# Editing a nanobody against a Methanocella HEAT repeat protein

The target is a HEAT repeat domain-containing protein from Methanocella.

Target sequence: MSDIAGLKDRDPKVRKKAVIAVGDAGGSGAVEELIALLDDPDDDVRLEAVVALGKIGDPRAVEPLIKKLKSYDYFYVRKKAGYTLYTFLKQERLDEGLRQKIRANWRSWYLT

Starting nanobody, numbered sequentially rather than by an antibody scheme: QVQLQESGGGLVQAGGSLRLSCAASGSTTTLDLMGWYRQAPGKQRELLASIFEFGFTNYADSVKDRFTISRDNAKNTVYLQINSLKPEDTAVYYCNSKLIRGPDSSIEYWGQGTQVTVSS

Every structure and every effect on binding described here is a computational prediction, not a measurement.

## 1. P103V and D104E

The first candidate edits the nanobody's CDR3 loop, where Pro103 rests against target Lys80 and Tyr83, and Asp104 forms a salt bridge with target Lys79. The pair is predicted to be beneficial, making this candidate the current lead.

The pose shifts. Val103 meets target Val51, Gly54 and Thr87, while Glu104 lies against target Val51 and pairs with Lys55, despite the like charge of nearby Glu48. In CDR2, Phe54 trades target Leu89, Lys90 and Arg103 for Trp106. The gain may come from this overall reseating, and neither edit can be credited alone.

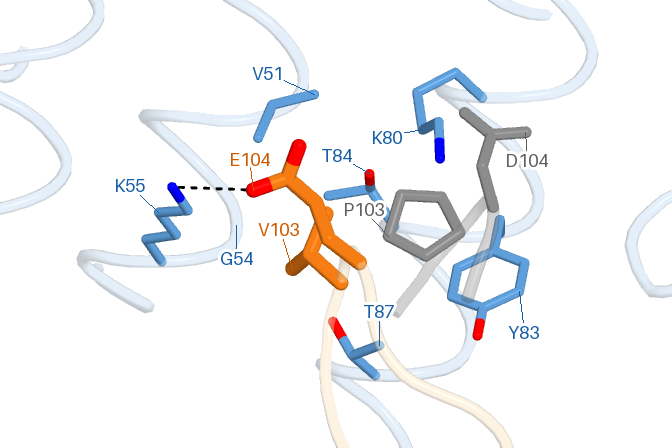
P103V and D104E near target Val51, Lys55 and Tyr83, with the old binder laid onto the new pose, old side chains gray, new ones orange and target residues blue. Only one of the repeated predictions is pictured each time, with dashes for its possible hydrogen bonds; the discussion ignores those that don't recur across predictions.

## 2. F52V

Phe52 in CDR2 touches target Trp106 and Leu111. Replacing it with valine is computed to be strongly favorable, and the edit is kept.

Val52 contacts target Trp106 and Ser108. Binder Leu33 now reaches target Thr112 and binder Phe56 reaches target Arg103, although binder Asn58 loses a hydrogen bond to target Ser108. The smaller side chain probably lets the surrounding surfaces settle together.

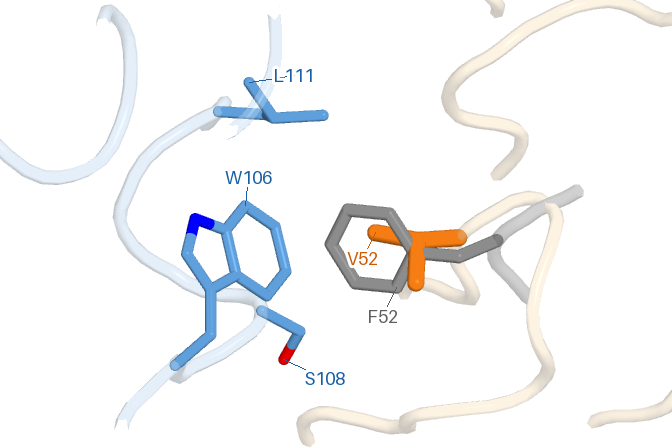
F52V beside target Trp106, Ser108 and Leu111.

## 3. V52F and I100L

This candidate restores phenylalanine at position 52, beside target Trp106 and Ser108. It also edits Ile100, which touches target Tyr83, Tyr86 and Leu111 and makes a backbone hydrogen bond to Lys90. By the model, it is far less likely to bind, so the current lead stands.

Phe52 adds contact with target Tyr86 and Leu111, but Leu100 loses both Leu111 and the hydrogen bond. Undoing the previous edit could explain the drop, leaving the effect of I100L uncertain.

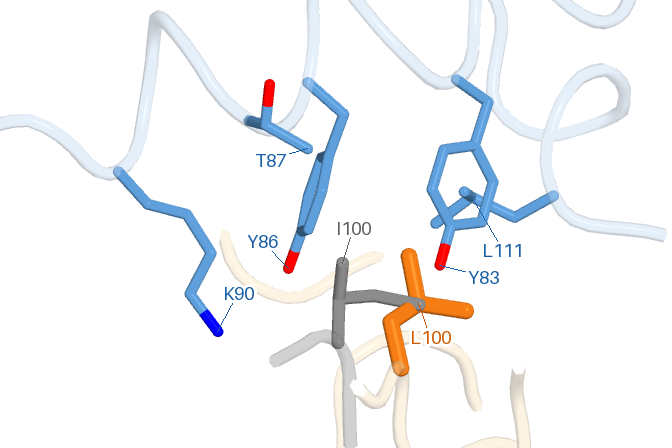
I100L among target Tyr83, Tyr86, Lys90 and Leu111.

## 4. S50N and N58H

In CDR2, Ser50 only grazes target Thr112, and Asn58 only grazes target Ser108. Editing both is predicted to be neutral, and the current lead is unchanged.

Asn50 gains a hydrogen bond to target Ser108, while His58 stays peripheral. Contacts lost elsewhere, including that of binder Leu33 with target Thr112, may offset the new bond.

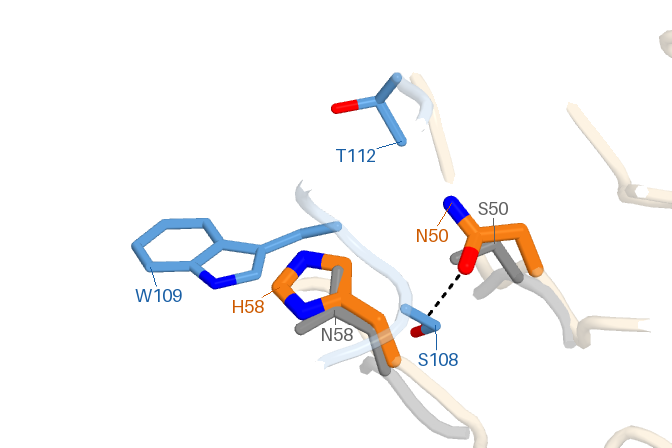
S50N and N58H near target Ser108, Trp109 and Thr112.

## 5. D32N

Asp32 in CDR1 leans on target Tyr86, hydrogen-bonds to it, and forms a salt bridge with target Lys90. The swap to asparagine is computed to be unfavorable and is dropped.

Asn32 preserves the interactions with Tyr86 but loses the salt bridge. Because the two side chains are nearly the same shape, the missing negative charge is the likely cause.

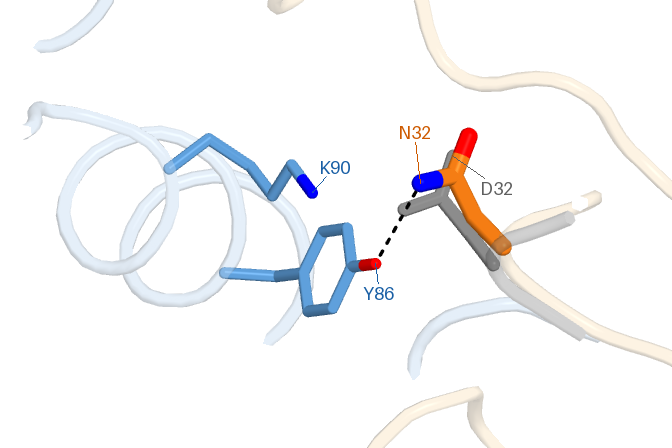
D32N beside target Tyr86 and Lys90.

## 6. S106A

The nanobody's Ser106, in CDR3, brushes target Tyr83. With alanine there, the candidate is about as likely to bind as the current lead, by the model, and is set aside.

Ala106 makes the same faint contact, suggesting that the serine hydroxyl contributes little.

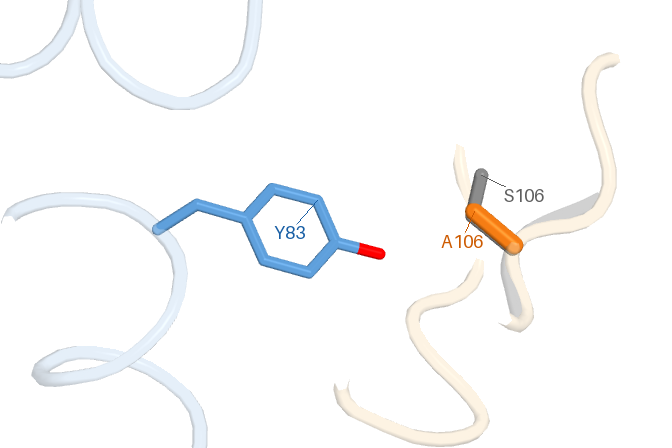
S106A near target Tyr83.

## 7. N58H

Binder Asn58, at the fringe of target Ser108, is now edited alone. The predicted effect is neutral, so asparagine stays.

His58 makes a backbone hydrogen bond to target Ser108 and lies against Trp109. The contacts do not explain why these additions bring no gain.

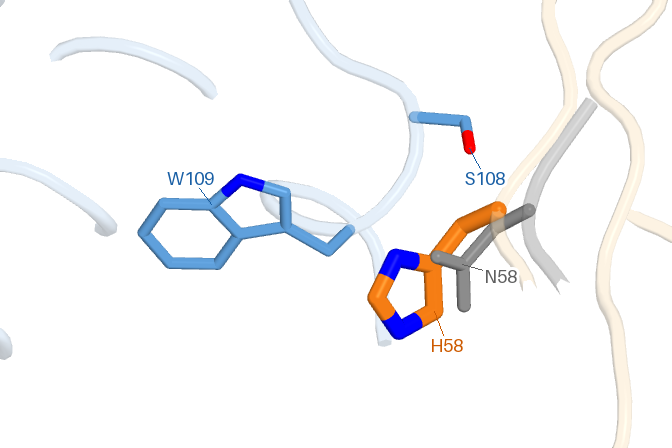
N58H beside target Ser108 and Trp109.

## 8. S105R

Ser105 in CDR3 has only glancing contact with target Tyr83. Arginine here is computed to make no real difference and is not adopted.

Arg105 remains just as marginal. The side chain probably faces solvent, where extra size and charge are easily accommodated.

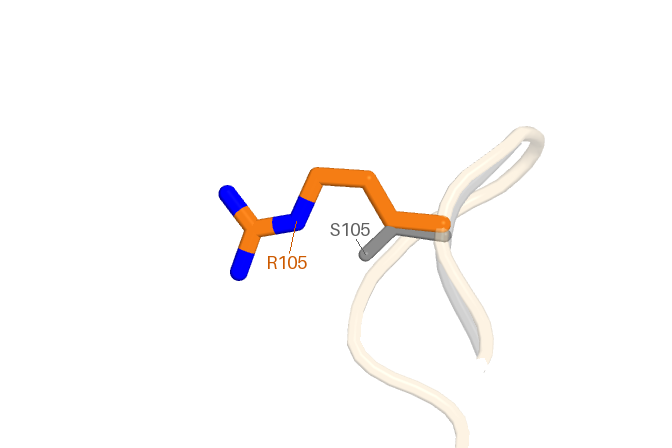
S105R, with no target residue close enough to be drawn.

## 9. T28K, S50N and F56Q

Binder Thr28 has no stable contact with the target, Ser50 skims target Thr112, and Phe56 rests on target Arg103 and Trp106. Together, the edits are predicted to be beneficial, and all three enter the current lead.

Lys28 remains unengaged, and Asn50 hydrogen-bonds to target Ser108. Gln56 still touches target Trp106 and adds hydrogen bonds to the backbone of Trp106 and Ser108, while binder Val52 reaches target Tyr86. Amides plausibly suit this stretch, where a target loop meets a helix and offers backbone partners. S50N brought no gain in candidate 4, which hints at a role for F56Q, but no candidate isolates it.

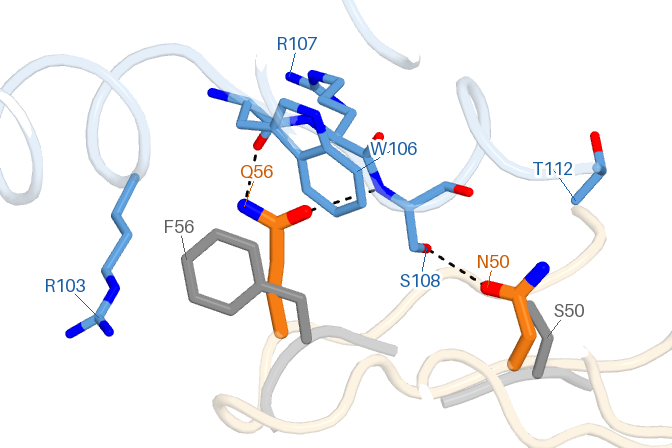
F56Q and S50N near target Arg103, Trp106, Ser108 and Thr112.

## 10. L33V and N50L

Leu33 in CDR1 contacts target Leu111, and binder Asn50 hydrogen-bonds to target Ser108. The edited nanobody is less likely to bind, by the model, and is discarded.

Val33 still reaches target Leu111, but Leu50 only brushes target Thr112, and binder Val52 parts from target Tyr86. Losing the hydrogen bond is a plausible cost, though the shorter residue at 33 may also matter.

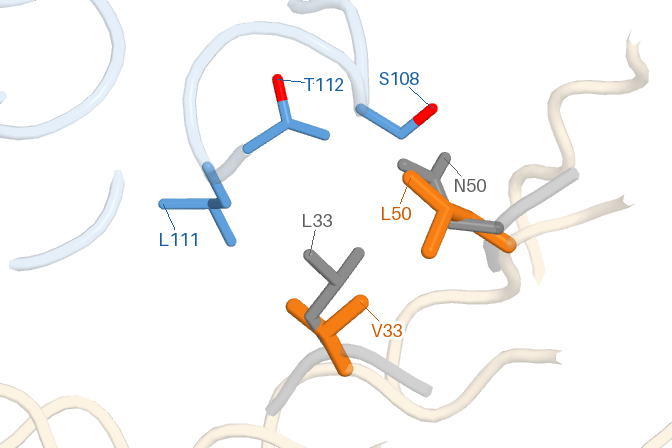
N50L and L33V near target Ser108, Leu111 and Thr112.

## 11. D32S, Q56I and V103D

These edits span all three CDRs. Asp32 engages target Tyr86 and Lys90, Gln56 bonds to the backbone of target Trp106 and Ser108, and Val103 nestles among target Val51, Gly54, Lys55 and Thr87. The combination is predicted to be severely deleterious, and the current lead stays.

The model cannot place this nanobody reliably, so its contacts are unknown. Removing a charge, an amide and a nonpolar contact at once may leave too little to anchor it.

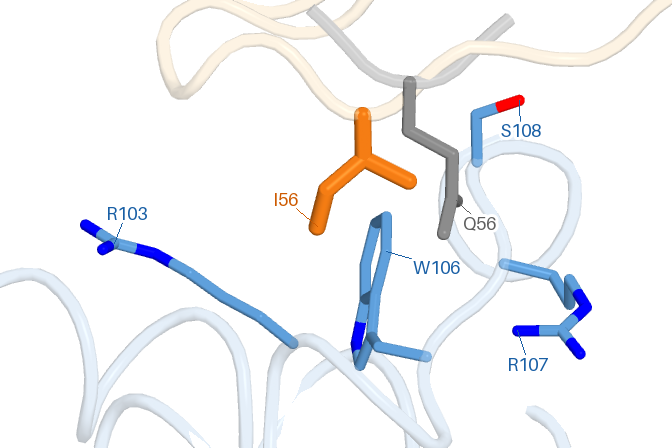
Q56I with target Arg103, Trp106, Arg107 and Ser108.

## 12. V103D and E104R

Binder Val103 occupies the patch around target Val51, Gly54 and Thr87, while its neighbor Glu104 touches target Val51 and pairs with Lys55. These edits are computed to be highly unfavorable, and neither is kept.

Asp103 retains only target Lys55. Arg104 stays on target Val51 and forms a salt bridge with Glu48 instead. That new pairing apparently cannot compensate for losing the old one and putting a carboxylate where a nonpolar group fitted.

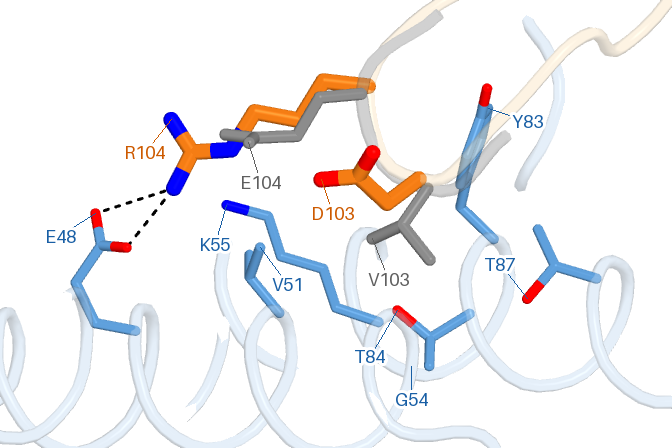
V103D and E104R near target Glu48, Val51, Lys55 and Thr87.

## 13. F54M and E104W

In the current lead, Phe54 lies among target Tyr86, Leu89, Arg103 and Trp106, and Glu104 bridges to target Lys55. By the model, the candidate is much less likely to bind, so both residues stay as they are.

Met54 touches only target Trp106, and Trp104 only target Val51. The loss of the ring's broad contact, of the salt bridge, or of both probably accounts for the decline.

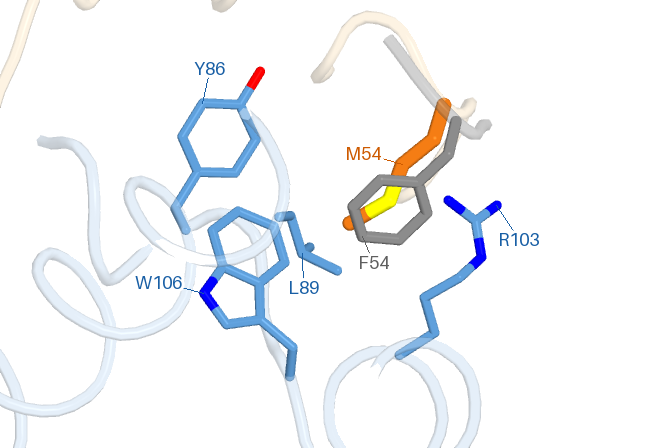
F54M among target Tyr86, Leu89, Arg103 and Trp106.

## 14. Q56D, T57R and L99Y

Binder Gln56 bonds to the backbone of target Trp106 and Ser108, whereas binder Thr57 and Leu99 scarcely reach target Ser108 and Lys90, respectively. The set is predicted to be neutral and is not carried forward.

Asp56 lies against target Arg107 and hydrogen-bonds to the backbone and side chain of Ser108. Binder Arg57 and Tyr99 remain peripheral. Position 56 seems to tolerate another polar residue that can engage this stretch.

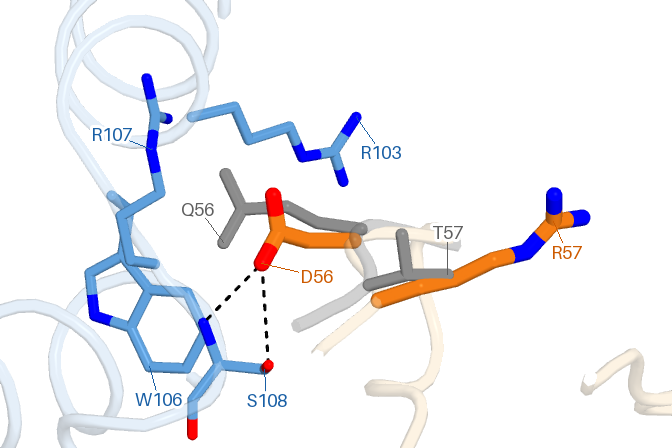
Q56D and T57R near target Trp106, Arg107 and Ser108.

## 15. K98I, I100W and V103W

In CDR3, Lys98 hydrogen-bonds to the backbone of target Leu111, Ile100 touches target Tyr83, Tyr86 and Leu111, and Val103 sits by target Val51 and Gly54. The computed effect is strongly unfavorable, leaving the current lead in place.

Ile98 touches target Thr112 but forfeits the hydrogen bond. Trp100 bonds to target Tyr83 and spreads toward Thr87 and Lys90, abandoning Leu111, while Trp103 exchanges target Val51 for Thr84. Binder Gln56 also loses its bond to target Ser108, so the bulky rings may be disturbing the wider fit.

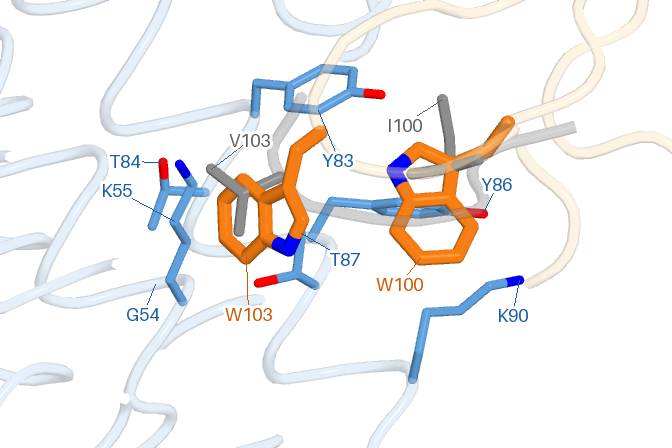
V103W and I100W near target Gly54, Tyr83, Tyr86 and Thr87.

## 16. V52Y, G102N and S106N

Binder Val52 contacts target Tyr86 and Trp106. Binder Gly102 makes a backbone hydrogen bond to target Tyr83, which binder Ser106 grazes. Editing all three is predicted to be highly deleterious, and the candidate is dropped.

Both asparagines preserve the earlier contacts. Tyr52 leaves target Tyr86 for Ser108 and Leu111, and binder Phe54 loses target Trp106. Crowding at 52 would agree with the phenylalanine results, although replacing a flexible glycine could also strain CDR3.

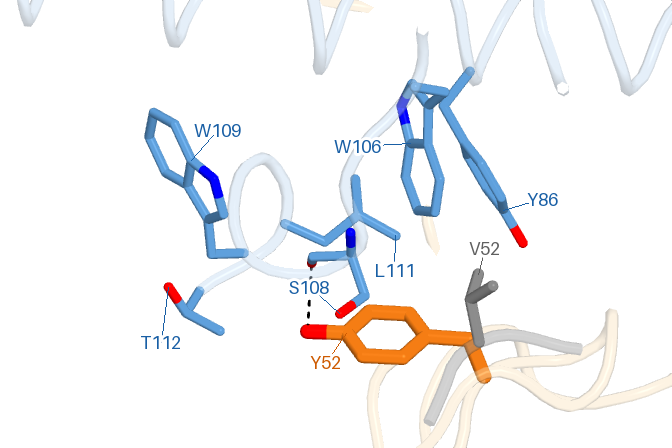
V52Y among target Tyr86, Trp106, Ser108 and Leu111.

## 17. D32E and S106P

Binder Asp32 hydrogen-bonds to target Tyr86 and pairs with Lys90, while binder Ser106 lightly touches target Tyr83. This candidate is far less likely to bind, by the model, and does not replace the current lead.

Glu32 keeps the salt bridge but loses the hydrogen bond, and binder Glu53 now bonds to target Tyr86. Pro106 settles on target Tyr83, but binder Val103 and Glu104 lose target Thr87 and Val51, respectively. The longer acid, a loop reshaped by proline, or both could be responsible.

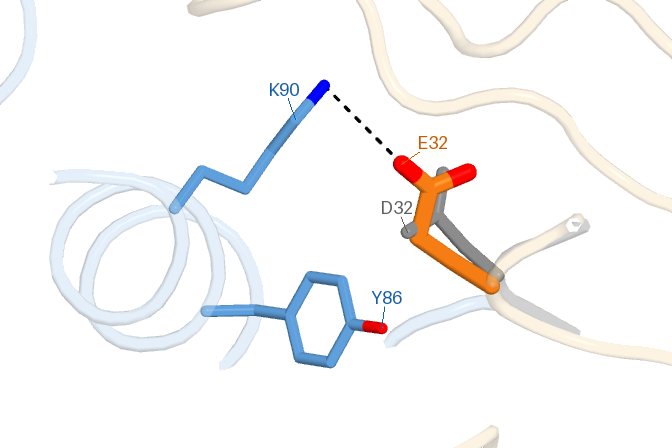
D32E beside target Tyr86 and Lys90.

## What the predictions favor

The best design carries T28K, S50N, F52V, F56Q, P103V and D104E, and by the model it is far more likely to bind than the starting nanobody.

Final sequence: QVQLQESGGGLVQAGGSLRLSCAASGSKTTLDLMGWYRQAPGKQRELLANIVEFGQTNYADSVKDRFTISRDNAKNTVYLQINSLKPEDTAVYYCNSKLIRGVESSIEYWGQGTQVTVSS

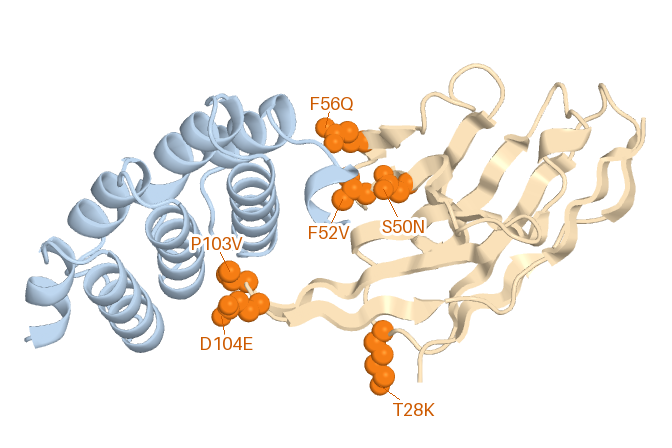
The final complex, with the target pale blue, the binder pale orange and side chains that differ from the start as orange spheres.

In CDR1, the predictions favor aspartate at 32, whose charge and length appear to suit target Lys90 and Tyr86. In CDR2, they favor a small nonpolar residue at 52, the clearest single gain. Beside it, they support an aromatic ring at 54 against target Tyr86, Leu89 and Trp106, and hydrogen-bonding side chains at 50 and 56 facing target Ser108.

In CDR3, the favored arrangement has Lys98 bonding to the backbone of target Leu111, Ile100 on target Tyr83 and Tyr86, a compact Val103 by target Val51 and Gly54, and Glu104 paired with target Lys55. These preferences, like those at 50, 54 and 56, rest on combined edits and are less certain.

The predictions argue against aromatic bulk at binder position 52, loss of charge at 32 and, more tentatively, tryptophan at 100 or 103, an acid at 103, or removal of the acid at 104. The edits tried at peripheral binder positions 57, 58, 99 and 105 appear to offer little.